A binder for this site had to fit a surface where greasy side chains lay among charged ones, covering the former without stranding the latter away from water. The target was a GreA/GreB transcription elongation factor C-terminal domain-containing protein from a Legionellales bacterium, and the binder a 75-residue miniprotein. All structures and binding outcomes here were computed, not measured.

Target: MNRAFVKELDGDQAETDLPVRPQSKHPNYITMKGLEKQKAYLHELILECSVLKTSNTLADKNKIKLLNADITYLKQRVESAIPIKVEAQEGEDIRFGATITLADENNTQYKFTIVGQDEVDTENGLISWVSPLASALIGKQAGDMITWARPIGALELEIEEFYYKG

Starting binder: MIERLRERLKERFPEREAEDAAPLVNAYLYFGGDPDDEGGLLLFIKRMLRSKYDREKIDEMAEAAWEILQELKSE

Each design was made from the reference, the best binder up to then, and compared with it.

The first edit, R55V, replaced an arginine in binder helix 4 that formed a salt bridge with target Glu48. Binding-wise, the variant was predicted to be impaired. No reliable pose emerged; valine was probably too short to offer anything in place of the bridge.

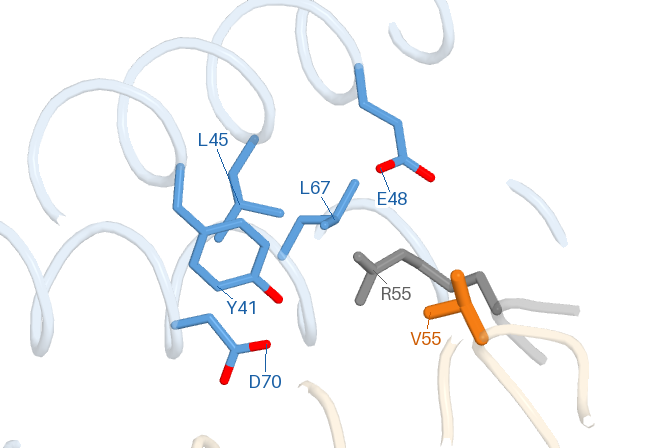
R55V near target Glu48 and Leu67, with the old side chain gray, the new one orange and target residues blue. Dashes in these pictures mark polar contacts in a single prediction; a bond that most other predictions lack is treated as absent in the text.

G39L changed a helix 3 glycine that grazed target Arg21 and Tyr73. The resulting complex was predicted to be looser. Its pose was uncertain, perhaps because leucine lacked room.

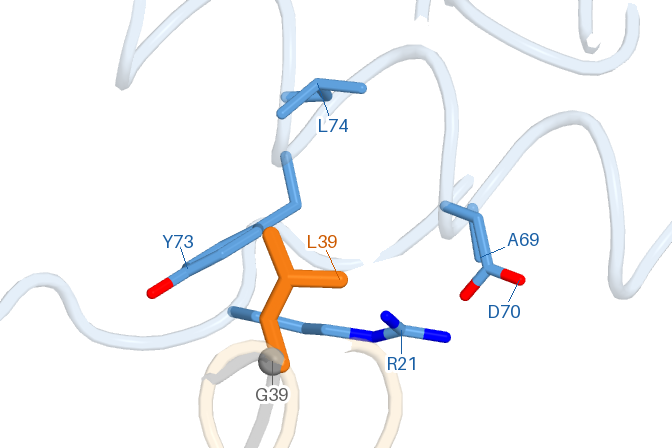
G39L laid onto the earlier pose, near target Arg21 and Tyr73.

R55H again removed the arginine paired with target Glu48. With it, the binder was predicted to bind less avidly. No dependable pose was found; histidine, shorter and mostly neutral, presumably could not replace the salt bridge.

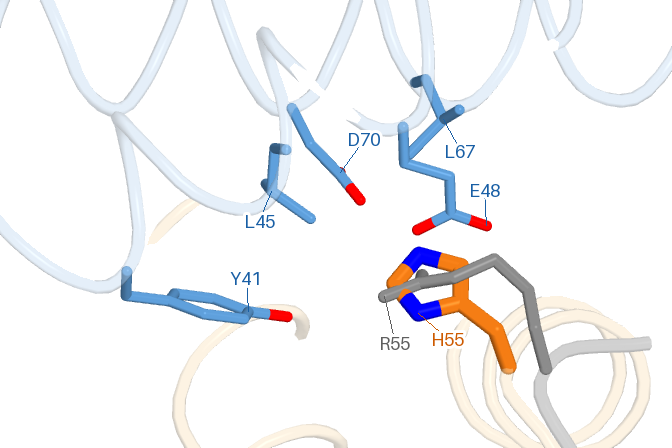
R55H near target Glu48 and Asp70.

D34Y and R55Y replaced a loop aspartate that brushed target Ser24 and Gln117, and the same bridging arginine. Predicted binding improved, and this design became the reference. Tyr34 made no lasting contact, whereas Tyr55 packed against target Lys63, Leu66 and Leu67 and hydrogen-bonded to Asp70. A long ring ending in a hydroxyl plausibly suited this mixed patch, though neither edit was tested alone.

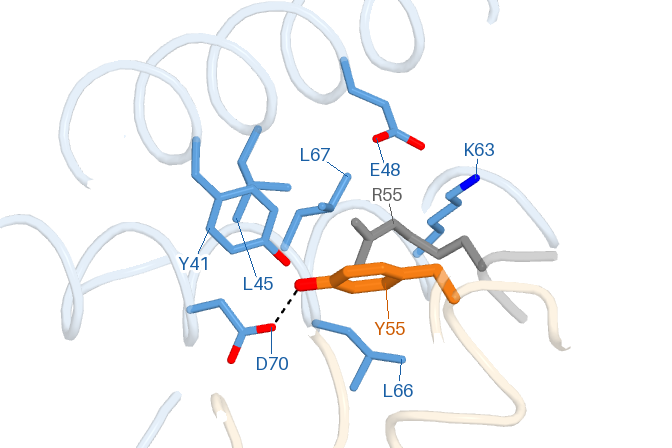
R55Y among target Lys63, Leu66, Leu67 and Asp70.

Y28F and G33E altered binder residues that both skimmed target Gln117, with Gly33 also near Val130. The complex was expected to be far looser. No trustworthy pose remained to explain this, although loop glycines often adopt backbone angles that other residues resist.

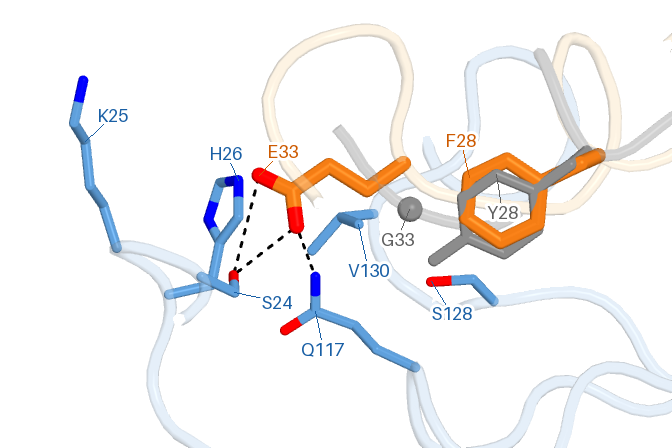
G33E and Y28F near target Gln117 and Val130.

Y30E replaced a helix 2 tyrosine resting on target Pro151. The binder was predicted to bind much more avidly, and it became the reference. Glu30 packed on and hydrogen-bonded to target Trp148, while binder Asp37 gained a hydrogen bond to target Gln117. Either the new polar contacts or shedding the bulky ring could have helped.

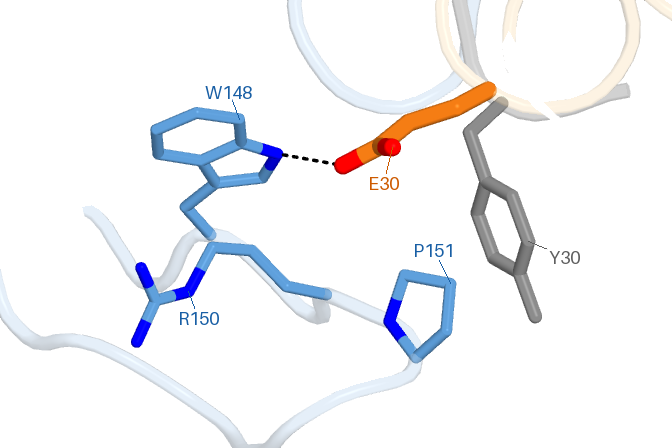
Y30E beside target Trp148, Arg150 and Pro151.

R47Y removed a helix 3 arginine that lay against target Tyr41 and hydrogen-bonded to the Asp118 backbone. Modelled binding was severely impaired. Tyr47 packed on target Lys37 and Tyr41 but lacked that bond, and binder Arg50 lost its salt bridge to target Glu48. Packing alone apparently could not replace a flexible hydrogen-bond donor.

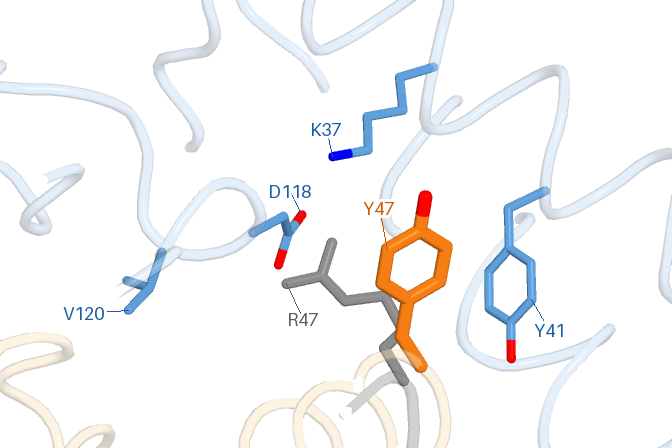
R47Y near target Lys37, Tyr41 and Asp118.

E56D and D59I changed two helix 4 acids. Glu56 had hydrogen-bonded to target Asn62 and packed on Lys63 and Leu66; Asp59 had touched Leu66, close to the like-charged Asp70. The modelled complex was much looser. Ile59 still met Leu66, but Asp56 held no stable contact, suggesting that lost reach outweighed any relief from repulsion.

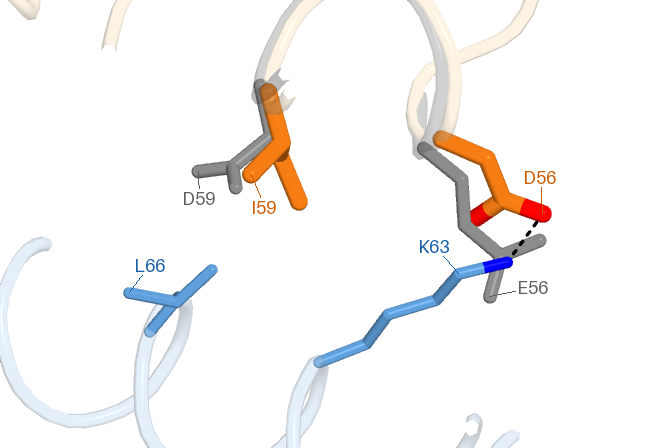
E56D and D59I near target Lys63 and Leu66, with the old binder laid onto the new pose.

F44I and D59E replaced a phenylalanine on target Val120 and the aspartate beside target Leu66 and Asp70. The binder was expected to bind far less avidly. Both new residues kept those neighbours, while binder Arg47 left target Tyr41. These small changes did not readily explain so large a drop.

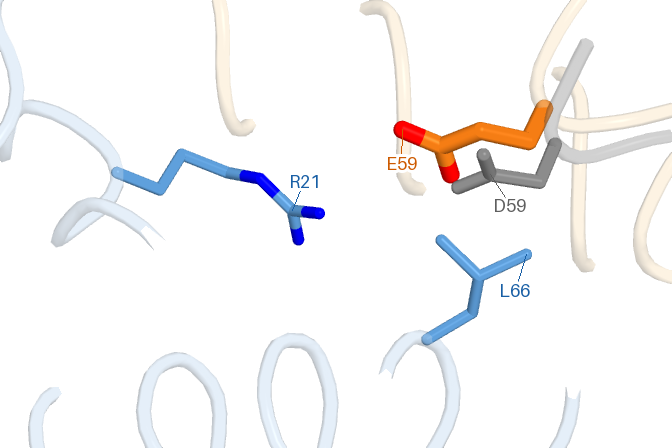
D59E near target Arg21 and Leu66.

L29Y and F31I altered a leucine grazing target Pro132 and a phenylalanine packed on target Thr122, Ile127 and Trp148. Binding was predicted to suffer. Tyr29 found no steady partner. Ile31 kept the backbone hydrogen bond to target Ser128 but traded Trp148 for Val120, and binder Glu30 lost its bond to Trp148. A branched side chain may have filled the ring's place poorly.

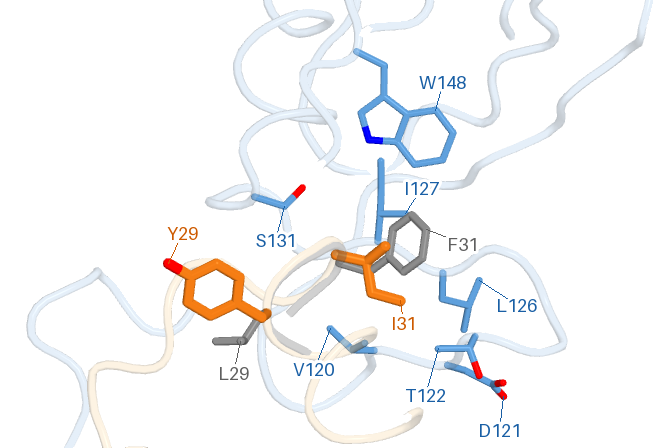
F31I and L29Y near target Val120, Thr122, Ile127 and Trp148.

Y34D and E56V replaced a tyrosine barely reaching target His26 and Val130, and the glutamate bonded to target Asn62. The complex was computed to be far looser. Asp34 hydrogen-bonded to target Ser24, but Val56 retained only Lys63. Losing glutamate's reach and polar tip was a plausible, though not isolated, cause.

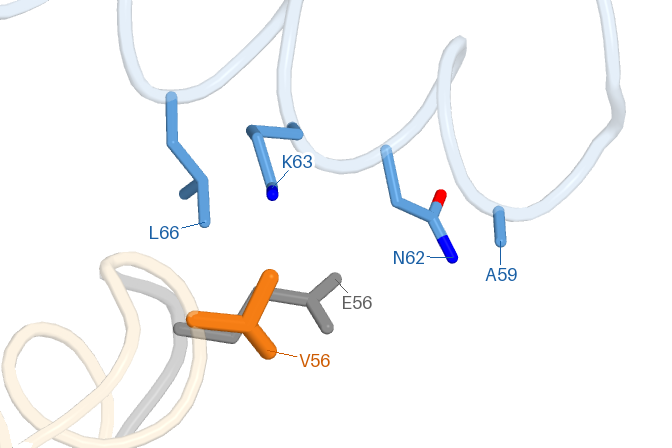
E56V near target Asn62, Lys63 and Leu66.

Y34R and E38G changed that same tyrosine and a glutamate at the fringe of target Pro22. With these edits, the binder was predicted to hold the target less avidly. Arg34 had no consistent partner, Gly38 stayed marginal, and binder Arg50 lost its bridge to target Glu48, although new contacts formed elsewhere. Glycine might have destabilized helix 3.

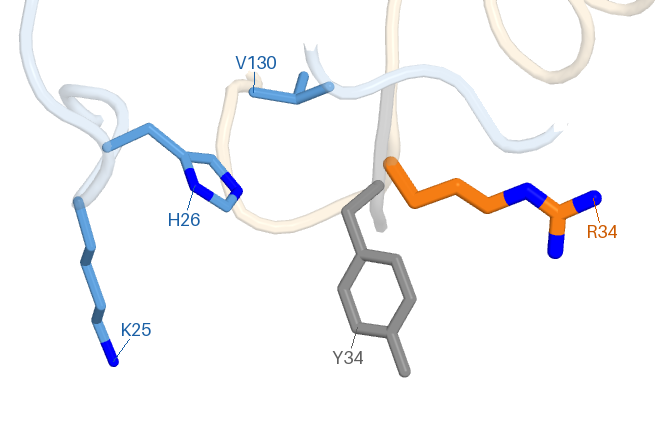
Y34R near target Lys25, His26 and Val130.

Y34S and R47L replaced the lightly engaged tyrosine and the arginine linking target Tyr41 and Asp118. Binding-wise, the variant was computed to be impaired. Ser34 only brushed target Ser24 and Gln117. Leu47 kept Tyr41 but not the backbone hydrogen bond, again suggesting that this position needed more than packing.

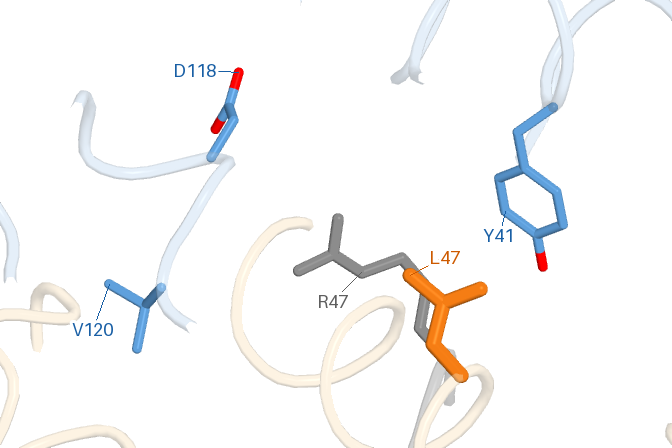
R47L near target Tyr41, Asp118 and Val120.

Y34D and G40I changed the tyrosine near target His26 and a helix 3 glycine whose backbone hydrogen-bonded to target Tyr73. The complex was predicted to be tighter, and this design became the reference. Asp34 hydrogen-bonded to His26, Ile40 packed on target Arg77 and Gln117, and binder Asp37 engaged target Ser24. Isoleucine may have filled vacant space, but the credit belonged to the pair. Binder Glu30 lost its bond to target Trp148, so that bond seemed dispensable.

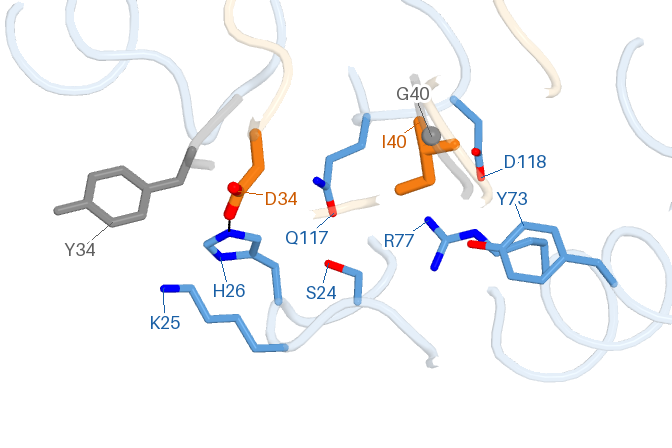
G40I and Y34D near target Ser24, His26, Tyr73, Arg77 and Gln117.

E56M replaced the glutamate that hydrogen-bonded to target Asn62 and lay against Lys63. The binder was expected to bind less avidly. Met56 packed on both and on Leu66, but without the hydrogen bond, and binder Arg47 lost its own bond to target Gln38. Length without a polar tip appeared insufficient.

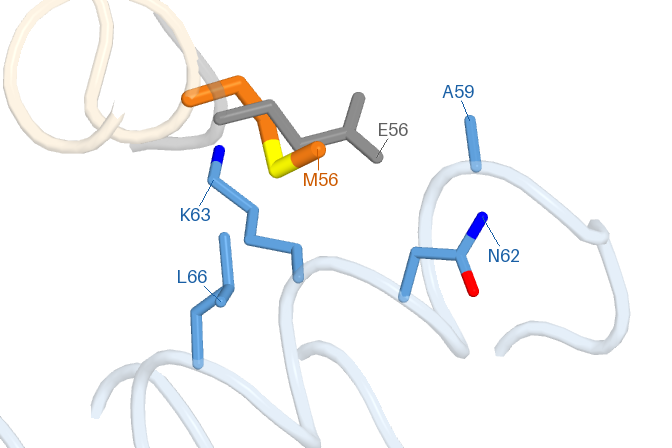
E56M near target Asn62, Lys63 and Leu66.

P14S and L43D changed a loop proline with no steady target contact and a leucine nestled against target Asp70, Tyr73 and Leu74. Predicted binding was badly impaired, with no credible pose. Burying a carboxylate beside Asp70 would be costly, although the proline's loss could also have contributed.

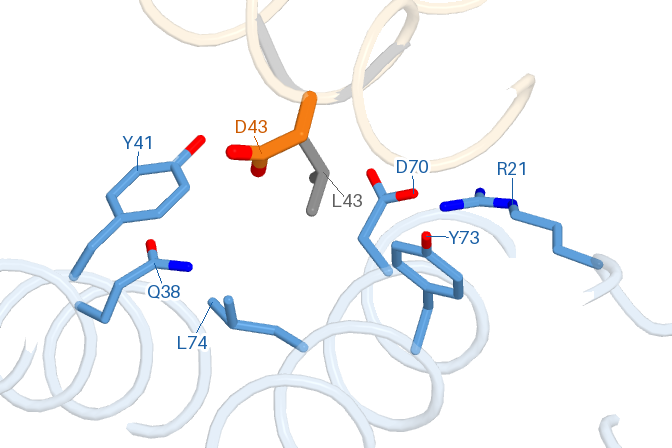
L43D laid onto the earlier pose, near target Asp70, Tyr73 and Leu74.

L43I and F44M replaced that leucine and the phenylalanine on target Val120. The modelled complex was about as tight as before, and the reference stayed. Ile43 kept the leucine's partners, while Met44 made no persistent contact. Preserving hydrophobic bulk at position 43 seemed sufficient.

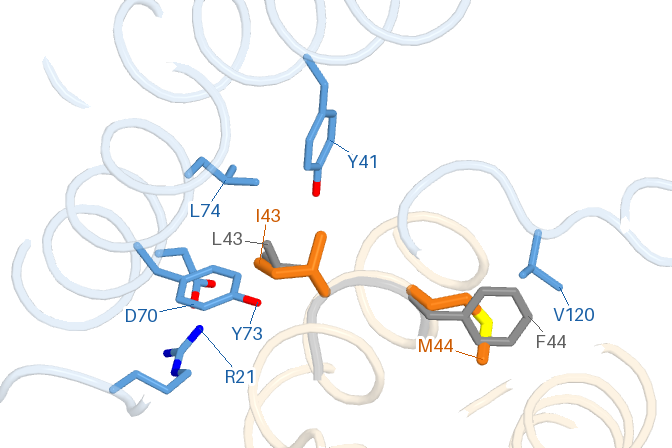
L43I and F44M near target Tyr73, Leu74 and Val120.

G32P and K46L altered a loop glycine skimming target Ser128, Val130 and Ser131, and a lysine salt-bridged to target Asp70, near the like-charged Arg21. The binder was predicted to bind far less avidly. Pro32 met target Pro132 and Leu46 met target Tyr41, but the salt bridge vanished, as did binder Phe31's backbone bond to target Ser128. Lost charge pairing, a distorted loop or both could have been responsible.

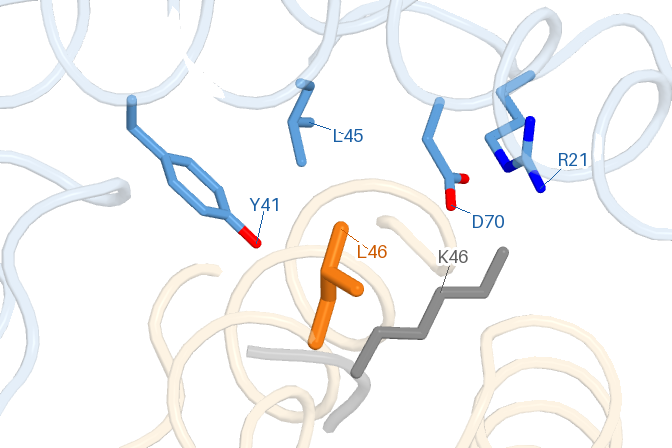
K46L near target Arg21, Tyr41 and Asp70.

The best design overall carried Y30E, G40I and R55Y, with Asp34 restored. It was predicted to bind far better than the start, with a confidently modelled interface.

Final binder: MIERLRERLKERFPEREAEDAAPLVNAYLEFGGDPDDEGILLLFIKRMLRSKYDYEKIDEMAEAAWEILQELKSE

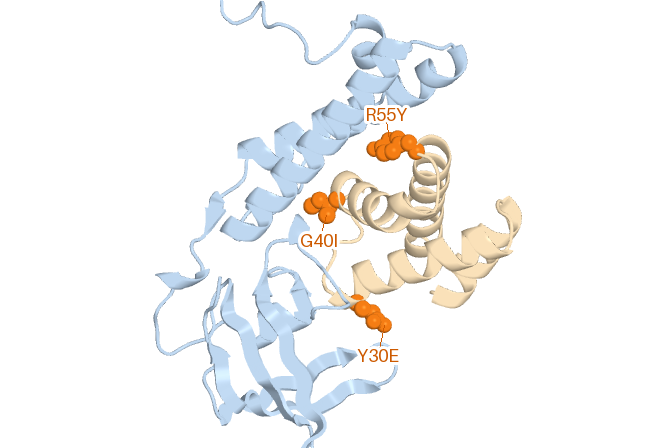
The final complex, with the target pale blue, the binder pale orange and side chains differing from the start as orange spheres.

The predictions favored a hydrophobic centre with well-placed polar groups around it. Binder position 43 suited leucine or isoleucine against target Tyr73 and Leu74. Phe31 packed on target Phe112, Thr122 and Ile127 while its backbone bonded to Ser128, and Tyr55 covered target Leu66 and Leu67 while bonding to Asp70. Long polar side chains were favored at binder Lys46, Arg47 and Glu56, facing target Asp70, Gln38 and Asn62 respectively. Glutamate beat tyrosine at position 30, despite having no steady contact in the final model, and Ile40 with Asp34 was favored as a pair.

The predictions argued against leucine at binder position 39, valine or histidine at 55, and giving up the hydrogen bonds of 47 or 56. On the weaker evidence of paired edits, they also disfavored an acid at 43, removing the charge at 46, and replacing the loop glycines at 32 and 33.